The target is the small subunit of acetolactate synthase from Alteromonadaceae, possibly just one domain of it.

Target sequence: MQYQIELHLNNQPAALERVLQVVRYRQFQLEALQMQPQGQDKLTVQLKVSGQQSINILTSQLNKLYDLARLTIQHELPLQATA

Starting nanobody binder, numbered sequentially: QVQLQESGGGLVAAGGSLRLSCAASGNISSFLFIGWYRQAPGKERELVASIISSGGTNYADSVKGRFTISRDNAKNTVYLAMASLKPEDTAVYYCAALDLAYLLSGRGGLASLFYWGQGTQVTVSS

In silico complex, binder last:
Amino acid sequence: MQYQIELHLNNQPAALERVLQVVRYRQFQLEALQMQPQGQDKLTVQLKVSGQQSINILTSQLNKLYDLARLTIQHELPLQATA
Amino acid sequence: QVQLQESGGGLVAAGGSLRLSCAASGNISSFLFIGWYRQAPGKERELVASIISSGGTNYADSVKGRFTISRDNAKNTVYLAMASLKPEDTAVYYCAALDLAYLLSGRGGLASLFYWGQGTQVTVSS
């Protein structure tokens, strides 16, 4: 199953690294990445991820990062992937 | 410190093709993300195409099917092949890379995570 997640990160040095660590820790694969800097201290990130586990496991843990970064999670219709 | 150098820009007629190159002074296999951005006069810089370390690519809708990003690790270079060029593709094109080592250091702001090239002008005449 493939999913797309949109994140709005504030100026916190480790925020992007922590997001990527959670994706890896929950055994999702990063399939694509878009990043758009927004001035000096914000970054809009779109992740396309794939995995066998429930997406709720990933999104629940990403929501816990709210104290370090602001997150907006968008669910898109799953895309069929060849593995 | 990594330096990025773009080349391959120029003046081309509508419908023509160009290939941009981004040569890196450091090992490009260490970058999580490499992207081509463009900025037209009076507009904000926008992402055109990107490639991540695993090989996954992404394209802006306005260039999908016409532009192709690729990389050659042996030459330490990322390319943007542009075909069927339109006048609205006229812009300064920038190469940018996200340095994983800088990310792990925890220094600076999010905008400073990127190394940027100096840019190369692409002008498409009608």
């Amino acid at each position: 199953m493939q999913y797309q997640i949109e994140l709005h990160l504030n100026n916190q040095p480790a925020a992007l690294e922590r997001v990527l660590q959670v994706v890896r820790y929950r055994q999702f694969q990063l399939e694509a990445l878009q990043m758009q800097p927004q001035g000096q201290d914000k970054l809009t990130v779109q992740l396309k991820v794939s995995g066998q586990q429930s997406i709720n496991i990933l999104t629940s843990q990403l929501n816990k990062l709210y104290d370090l970064a602001r997150l907006t999670i968008q669910h898109e219709l799953p895309l069929q992937a060849t593995a | 410190q990594v330096q990025l150098q773009e080349s391959g820009g120029g003046l081309v007629a509508a419908g023509g093709s160009l290939r941009l190159s981004c040569a890196a002074s450091g090992n490009i296999s260490s970058f999580l993300f490499i992207g081509w951005y463009r900025q037209a006069p009076g507009k904000e810089r926008e992402l055109v195409a990107s490639i991540i370390s695993s090989g996954g690519t992404n394209y802006a809708d306005s260039v999908k099917g016409r532009f192709t990003i690729s990389r050659d690790n042996a030459k330490n270079t990322v390319y943007l092949a542009m075909a069927s060029l339109k006048p609205e593709d006229t812009a300064v094109y920038y190469c940018a890379a996200l340095d994983l080592a800088y990310l792990l250091s925890g220094r600076g702001g999010l905008a400073s995570l990127f190394y940027w090239g100096q840019g190369t002008q692409v002008t498409v005449s009608s």

Nothing here is measured in a lab: every structure and outcome is a computed prediction.

## Mutant 1: positions 56 and 106

The starting binder, our initial working design, receives p.Gly56Phe in CDR2 and p.Gly106Pro in CDR3. These glycines graze target Glu31 and Pro13, respectively. According to the prediction, the pair makes the binder worse at holding the target. No reliable pose emerges, and both changes are dropped. Glycine needs little room and permits unusual backbone angles, so either replacement could strain its loop.

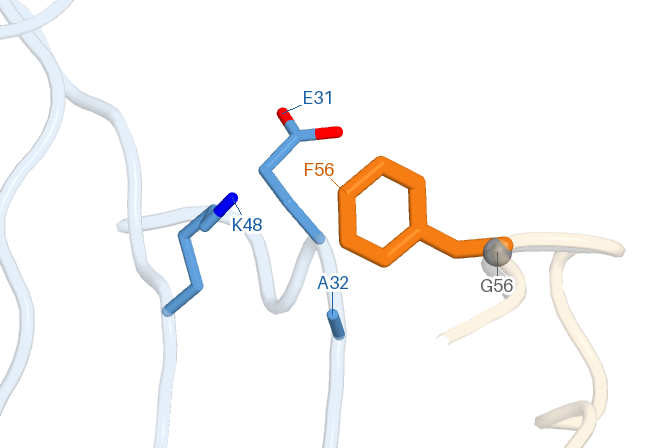
Here p.Gly56Phe is overlaid on the earlier pose near target Glu31, Ala32 and Lys48, with the old residue gray, the new orange and the target blue. Throughout, dashed lines are the polar contacts of just the one model drawn; a bond that most other predictions lack is treated as absent in the text.

## Mutant 2: positions 32 and 114

The changes are p.Leu32Tyr in CDR1 and p.Phe114Asn in CDR3. Leu32 rests against target Leu20 and Leu33, and Phe114 against target Met35 and Leu43. Relative to the working design, predicted affinity falls. The binder cannot be placed with confidence, and neither change stays. Both bring polar groups to hydrophobic contacts, a plausible cost.

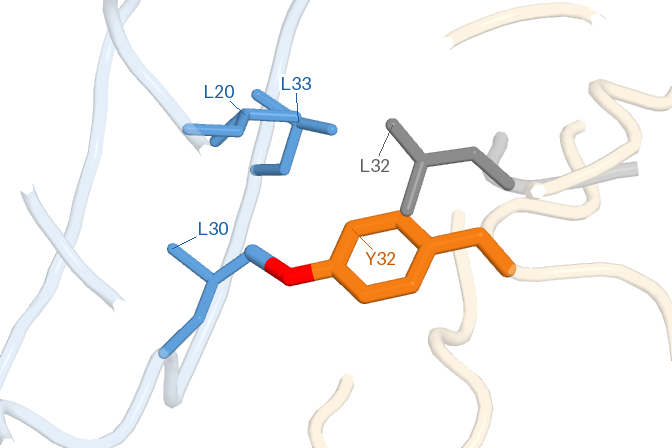
The site of p.Leu32Tyr is shown with target Leu20, Leu30 and Leu33.

## Mutant 3: positions 98 and 109

Within CDR3, p.Leu98Tyr replaces a residue lying against target Met35, and p.Gly109Ser one that brushes target Asn11. The modelled binder holds the target about as firmly, so the working design stands. Tyr98 adds contact with target Leu16, while Ser109 only skims target Asn11 and Gln40. Binder Leu110 gains a backbone hydrogen bond to target Asn11, but binder Leu47 loses one to target Gln36, perhaps cancelling the benefit.

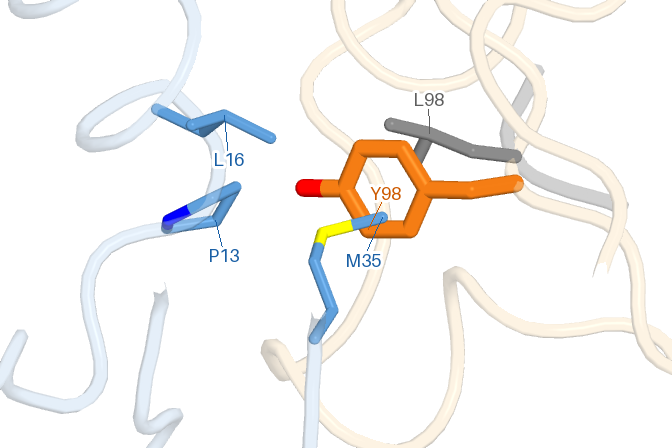
Target Pro13, Leu16 and Met35 accompany p.Leu98Tyr.

## Mutant 4: positions 54 and 106

Here p.Ser54Lys and p.Gly106Lys replace residues in faint contact with target Leu30 and Pro13, respectively. The prediction makes the binder no better or worse at holding the target, and neither is kept. Lys54 grazes target Gln29 and Leu30, and Lys106 finds no lasting partner, though binder Leu113 now meets target Pro13. Both lysines probably stay largely in solvent.

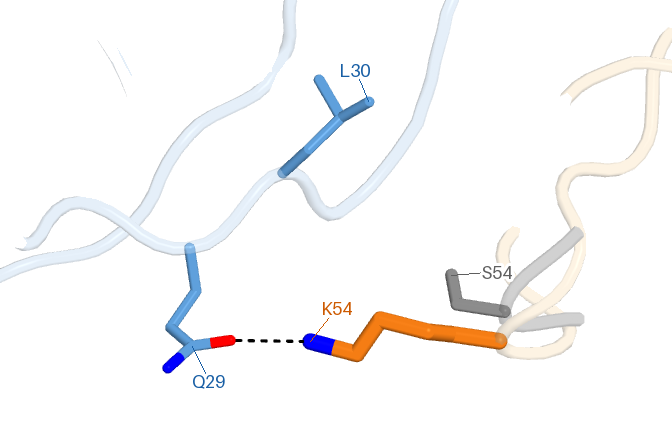
This view shows p.Ser54Lys beside target Gln29 and Leu30.

## Mutant 5: positions 33 and 108

This mutant combines p.Phe33Glu and p.Gly108Phe. Phe33 covers target Leu33 and Met35, while Gly108 lightly touches target Asn11 and Pro13. Computed affinity drops below the working design's. No dependable pose remains, and both are discarded. Burying a carboxylate against hydrophobic side chains is costly, although the new ring at 108 could also interfere.

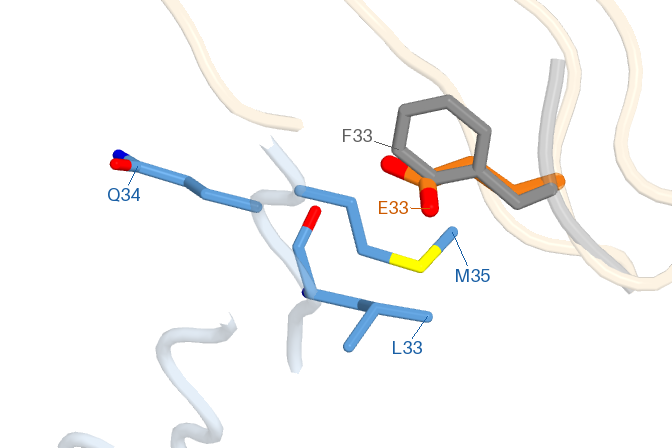
The earlier pose carries an overlay of p.Phe33Glu near target Leu33, Gln34 and Met35.

## Mutant 6: positions 109 and 110

Now p.Gly109Ser accompanies p.Leu110Tyr. Gly109 brushes target Asn11, and Leu110 nestles against target Leu9, Asn10, Asn11, Lys42 and Leu43. The binder is predicted to hold the target much more firmly, and this becomes the working design.

Ser109 hydrogen-bonds to target Gln40. Tyr110 extends the packing to target Gln12, Pro13 and Asp41, hydrogen-bonds to the backbone of target Asn10 and Gln12, and pairs its own backbone with that of target Gln40. Binder Leu113 also meets target Pro13. A ring with a polar tip seems to suit this mix of hydrophobic surface and exposed backbone, though the two changes share the credit.

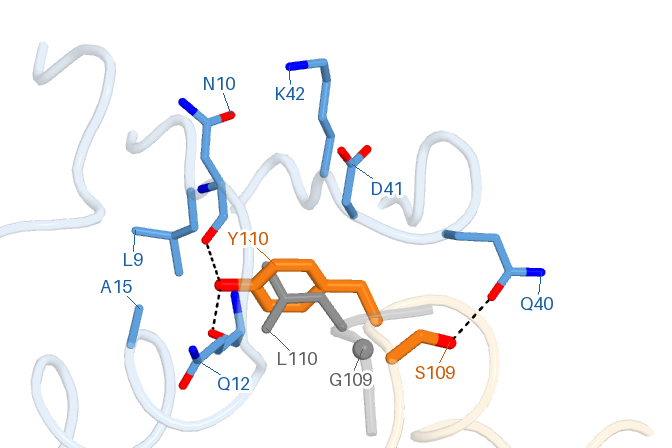
Both p.Leu110Tyr and p.Gly109Ser appear with target residues including Asn10, Gln12 and Gln40.

## Mutant 7: position 103

The lone change, p.Leu103Tyr, replaces a CDR3 residue resting on Leu16 and Glu17 of the target helix. According to the prediction, the binder becomes worse at holding the target, so leucine stays. Tyr103 hydrogen-bonds to the target backbone from Pro13 to Leu16, but binder Ser109 loses target Gln40 and binder Tyr110 loses target Pro13. The larger ring may gain its contacts by displacing the rest of the loop.

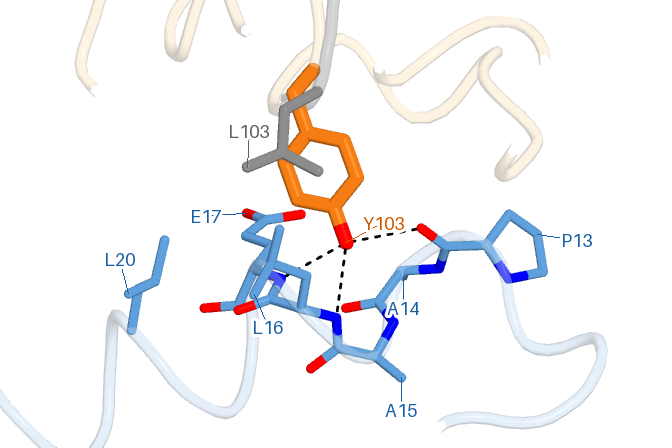
Target Pro13 through Glu17 and Leu20 are drawn with p.Leu103Tyr.

## Mutant 8: positions 56 and 109

The pair is p.Gly56Leu and p.Ser109Phe. Gly56 skims target Glu31, and Ser109 hydrogen-bonds to target Gln40. Against the working design, predicted affinity falls sharply. There is no trustworthy pose, and both are dropped. Phenylalanine cannot make serine's side-chain hydrogen bond, and leucine may crowd position 56.

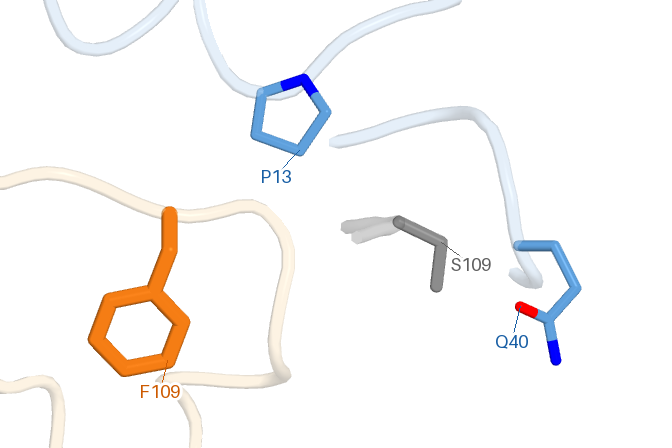
An overlay on the earlier pose shows p.Ser109Phe with target Pro13 and Gln40.

## Mutant 9: positions 50 and 110

With p.Ser50Asp comes p.Tyr110Val. Ser50 hydrogen-bonds to the backbone of target Leu33, and Tyr110 to that of target Asn10, Gln12 and Gln40. The modelled binder holds the target less firmly, and neither change is retained. Asp50 only grazes the target strand, Val110 packs over a smaller area, and binder Ser109 loses its bond to target Gln40. These lost hydrogen bonds probably outweigh a new contact between binder Tyr37 and target Pro37.

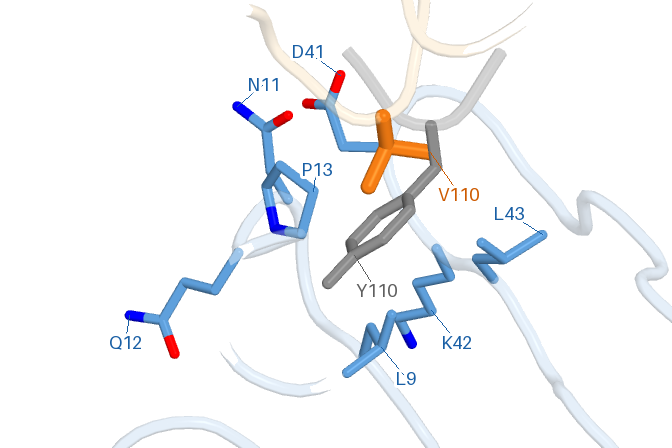
Target residues including Asn11, Asp41, Lys42 and Leu43 frame p.Tyr110Val.

## Mutant 10: positions 110 and 111

Here p.Tyr110Leu removes the ring beside target Asn10 and Gln12, while p.Ala111Leu enlarges a residue resting on target Gln40. The prediction makes the binder far worse at holding the target, and both are discarded. Leu110 keeps only target Asn11 and Leu43, and Leu111 makes glancing contacts. Binder Ser109 loses target Gln40, and binder Phe114 loses target Pro37. Extra bulk at 111 may unseat the loop, but it is not tested alone.

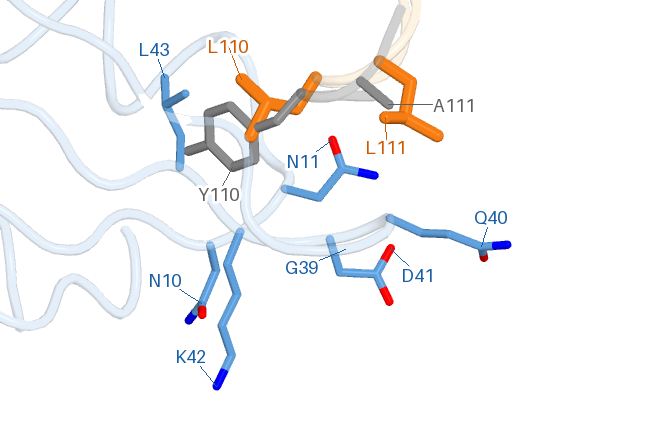
The changes p.Tyr110Leu and p.Ala111Leu appear with target residues including Asn11, Gln40 and Leu43.

## Mutant 11: positions 104 and 114

The changes are p.Leu104Tyr and p.Phe114Arg. Leu104 lies against target Glu17, and Phe114 against target Met35, Pro37 and Leu43. Computed affinity falls far below the working design's. No convincing pose forms, and neither change stays. As in mutant 2, a polar replacement at 114 may spoil hydrophobic packing, though each time another change comes with it.

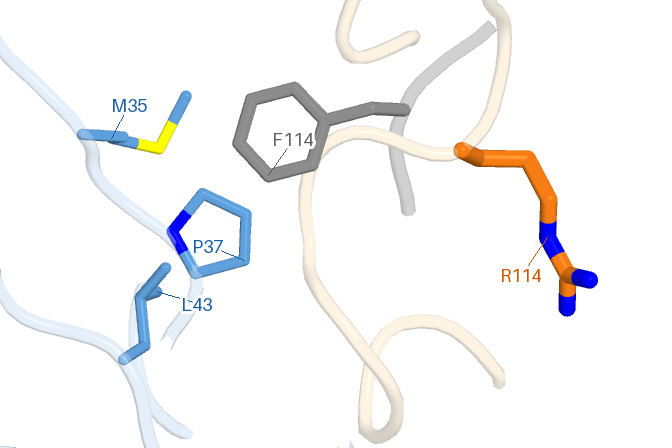
Target Met35, Pro37 and Leu43 are shown with p.Phe114Arg.

## Mutant 12: positions 104 and 110

This time p.Leu104Arg, next to target Glu17, accompanies p.Tyr110Leu, at the backbone bonds to target Asn10 and Gln12. The binder is predicted to hold the target just about as firmly, so the working design stands. Arg104 forms a salt bridge with target Glu17 but approaches the like-charged target Arg24. Leu110 packs broadly without tyrosine's hydrogen bonds, and binder Ser109 loses target Gln40. The salt bridge may offset these losses.

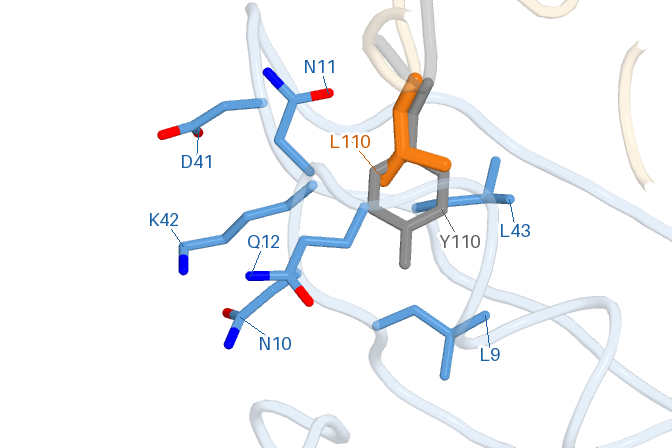
The view of p.Tyr110Leu includes target Leu9 through Gln12 and Asp41 through Leu43.

## Mutant 13: position 110

Alone, p.Tyr110Phe removes just the hydroxyl from the side chain bonded to target Asn10 and Gln12. According to the prediction, this makes the binder worse at holding the target, so tyrosine stays. Phe110 preserves the packing and the backbone bond to target Gln40 but loses the bonds to Asn10 and Gln12, and binder Ser109 no longer packs against that glutamine. In this pose, the ring appears to need its hydroxyl.

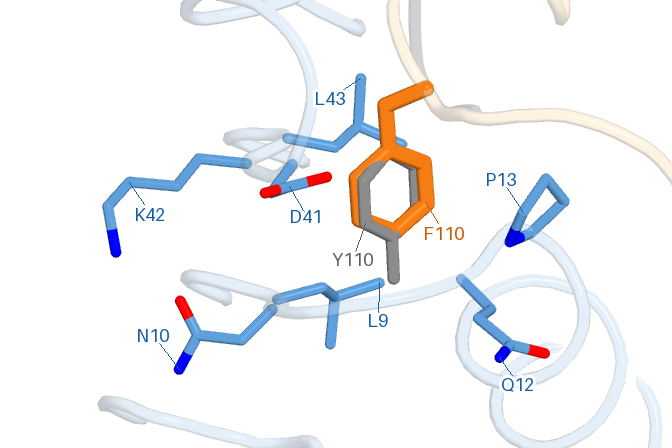
Target residues including Asn10, Gln12 and Pro13 surround p.Tyr110Phe.

## Mutant 14: positions 32 and 56

This mutant pairs p.Leu32Tyr with p.Gly56Arg. Leu32 now rests on target Leu33, and Gly56 grazes target Glu31. Predicted affinity drops steeply from the working design's level. The pose becomes unreliable, and both are dropped. Either larger residue could cause crowding, whatever attraction arginine might have for the nearby glutamate.

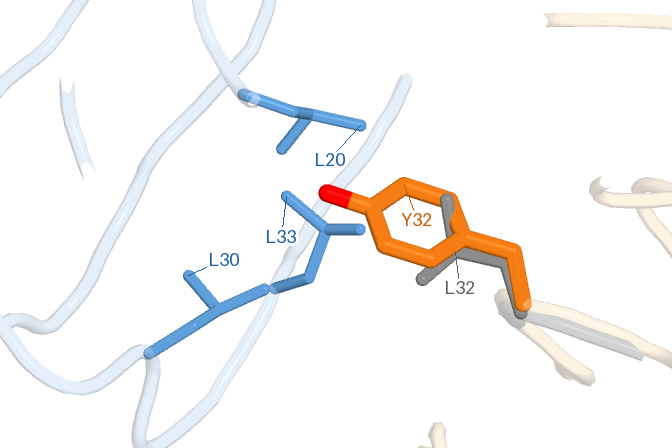
Overlaid on the earlier pose, p.Leu32Tyr appears with target Leu20, Leu30 and Leu33.

## Mutant 15: position 56

By itself, p.Gly56Val adds a branched side chain where glycine scarcely meets target Glu31. The modelled binder holds the target far less firmly. No credible pose remains, and glycine stays. A change here is thus enough to upset the prediction. All the replacements tried fit a need for glycine's small size or backbone freedom, which its slight contact would not reveal.

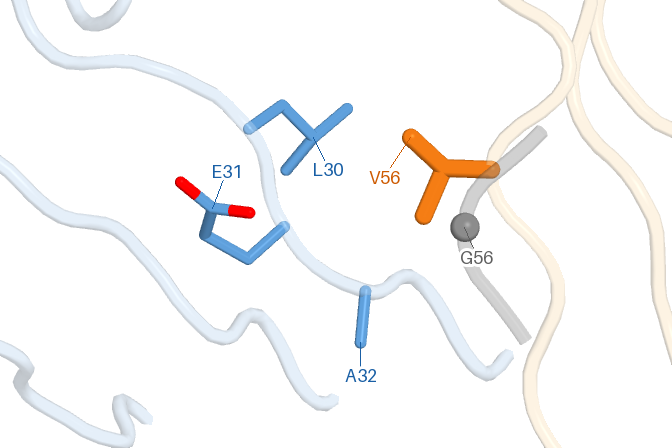
The earlier pose is overlaid with p.Gly56Val near target Leu30, Glu31 and Ala32.

## Mutant 16: position 98

The change p.Leu98Ile moves the branch point of a side chain lying against target Met35. The prediction makes the binder better at holding the target, and this becomes the working design. Ile98 keeps the same partner, while binder Leu32 regains target Leu20. A subtly better fit is plausible, but the contacts explain little.

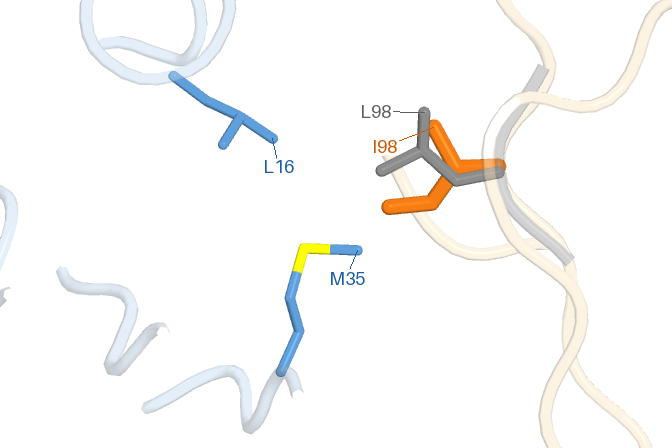
Target Leu16 and Met35 are drawn beside p.Leu98Ile.

## Mutant 17: positions 58 and 110

Here p.Asn58Ser joins p.Tyr110Gln. Asn58 touches target Gln34 and hydrogen-bonds to target Lys48, while Tyr110 retains its packing and bonds around target Asn10, Gln12 and Gln40. Relative to the working design, predicted affinity rises, and both changes are kept.

The pose shifts. Ser58 hydrogen-bonds to target Gln34, binder Leu47 makes a backbone bond to target Gln36, and binder Leu32 and Ile52 gain target Leu33 and Ala32, respectively. Gln110 has no steady contact, binder Ser109 loses its bond to target Gln40, and binder Leu103 leaves target Leu16 and Glu17. Better seating along the target strand may repay these losses, so tyrosine's value seems tied to the earlier pose. Neither change is tested alone.

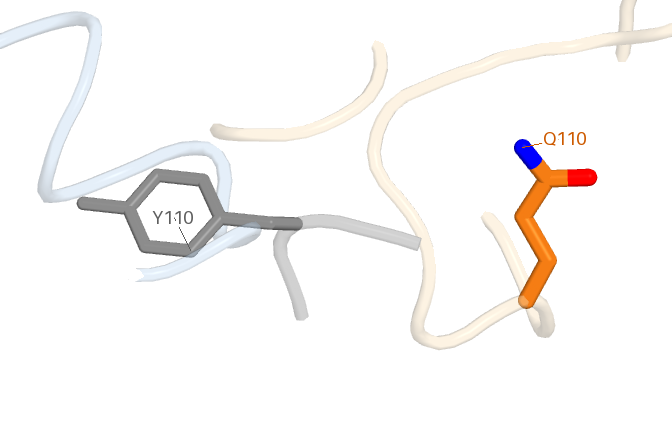
For p.Tyr110Gln, the old binder is laid onto the new pose, with no target residue close enough to draw.

## What the target wants

The best design overall is mutant 17, carrying p.Asn58Ser, p.Leu98Ile, p.Gly109Ser and p.Leu110Gln relative to the start. It has a confidently modelled interface and is predicted to bind far better than the starting binder.

Final sequence: QVQLQESGGGLVAAGGSLRLSCAASGNISSFLFIGWYRQAPGKERELVASIISSGGTSYADSVKGRFTISRDNAKNTVYLAMASLKPEDTAVYYCAAIDLAYLLSGRGSQASLFYWGQGTQVTVSS

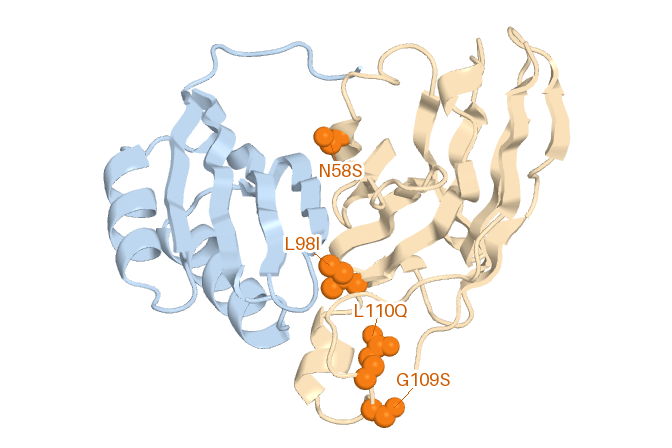
The whole final complex shows the target in pale blue, the binder in pale orange and side chains that differ from the start as orange spheres.

The predictions favor hydrogen bonds along the target strand from Leu33 to Gln36, made by binder Tyr37, Arg45, Leu47, Ser50, Ser58 and Tyr59. At 50 and 58, small neutral hydroxyl side chains fill this role. They also favor hydrophobic cover: binder Leu32, Phe33, Ile52, Ile98 and Phe114 together meet target Leu16, Leu20, Leu30, Leu33, Met35, Pro37 and Leu43. Binder Leu100, Leu103, Leu104 and Leu113 cover the target helix around Pro13, Leu16 and Glu17. Tyrosine at 110 suits one pose but is dispensable in the other.

The clearest things to avoid are replacing binder Gly56 and putting tyrosine at 103. Evidence from paired changes also argues, less firmly, against tyrosine at 32, charge at 33 or 50, polar residues at 114, and bulk at 109 or 111.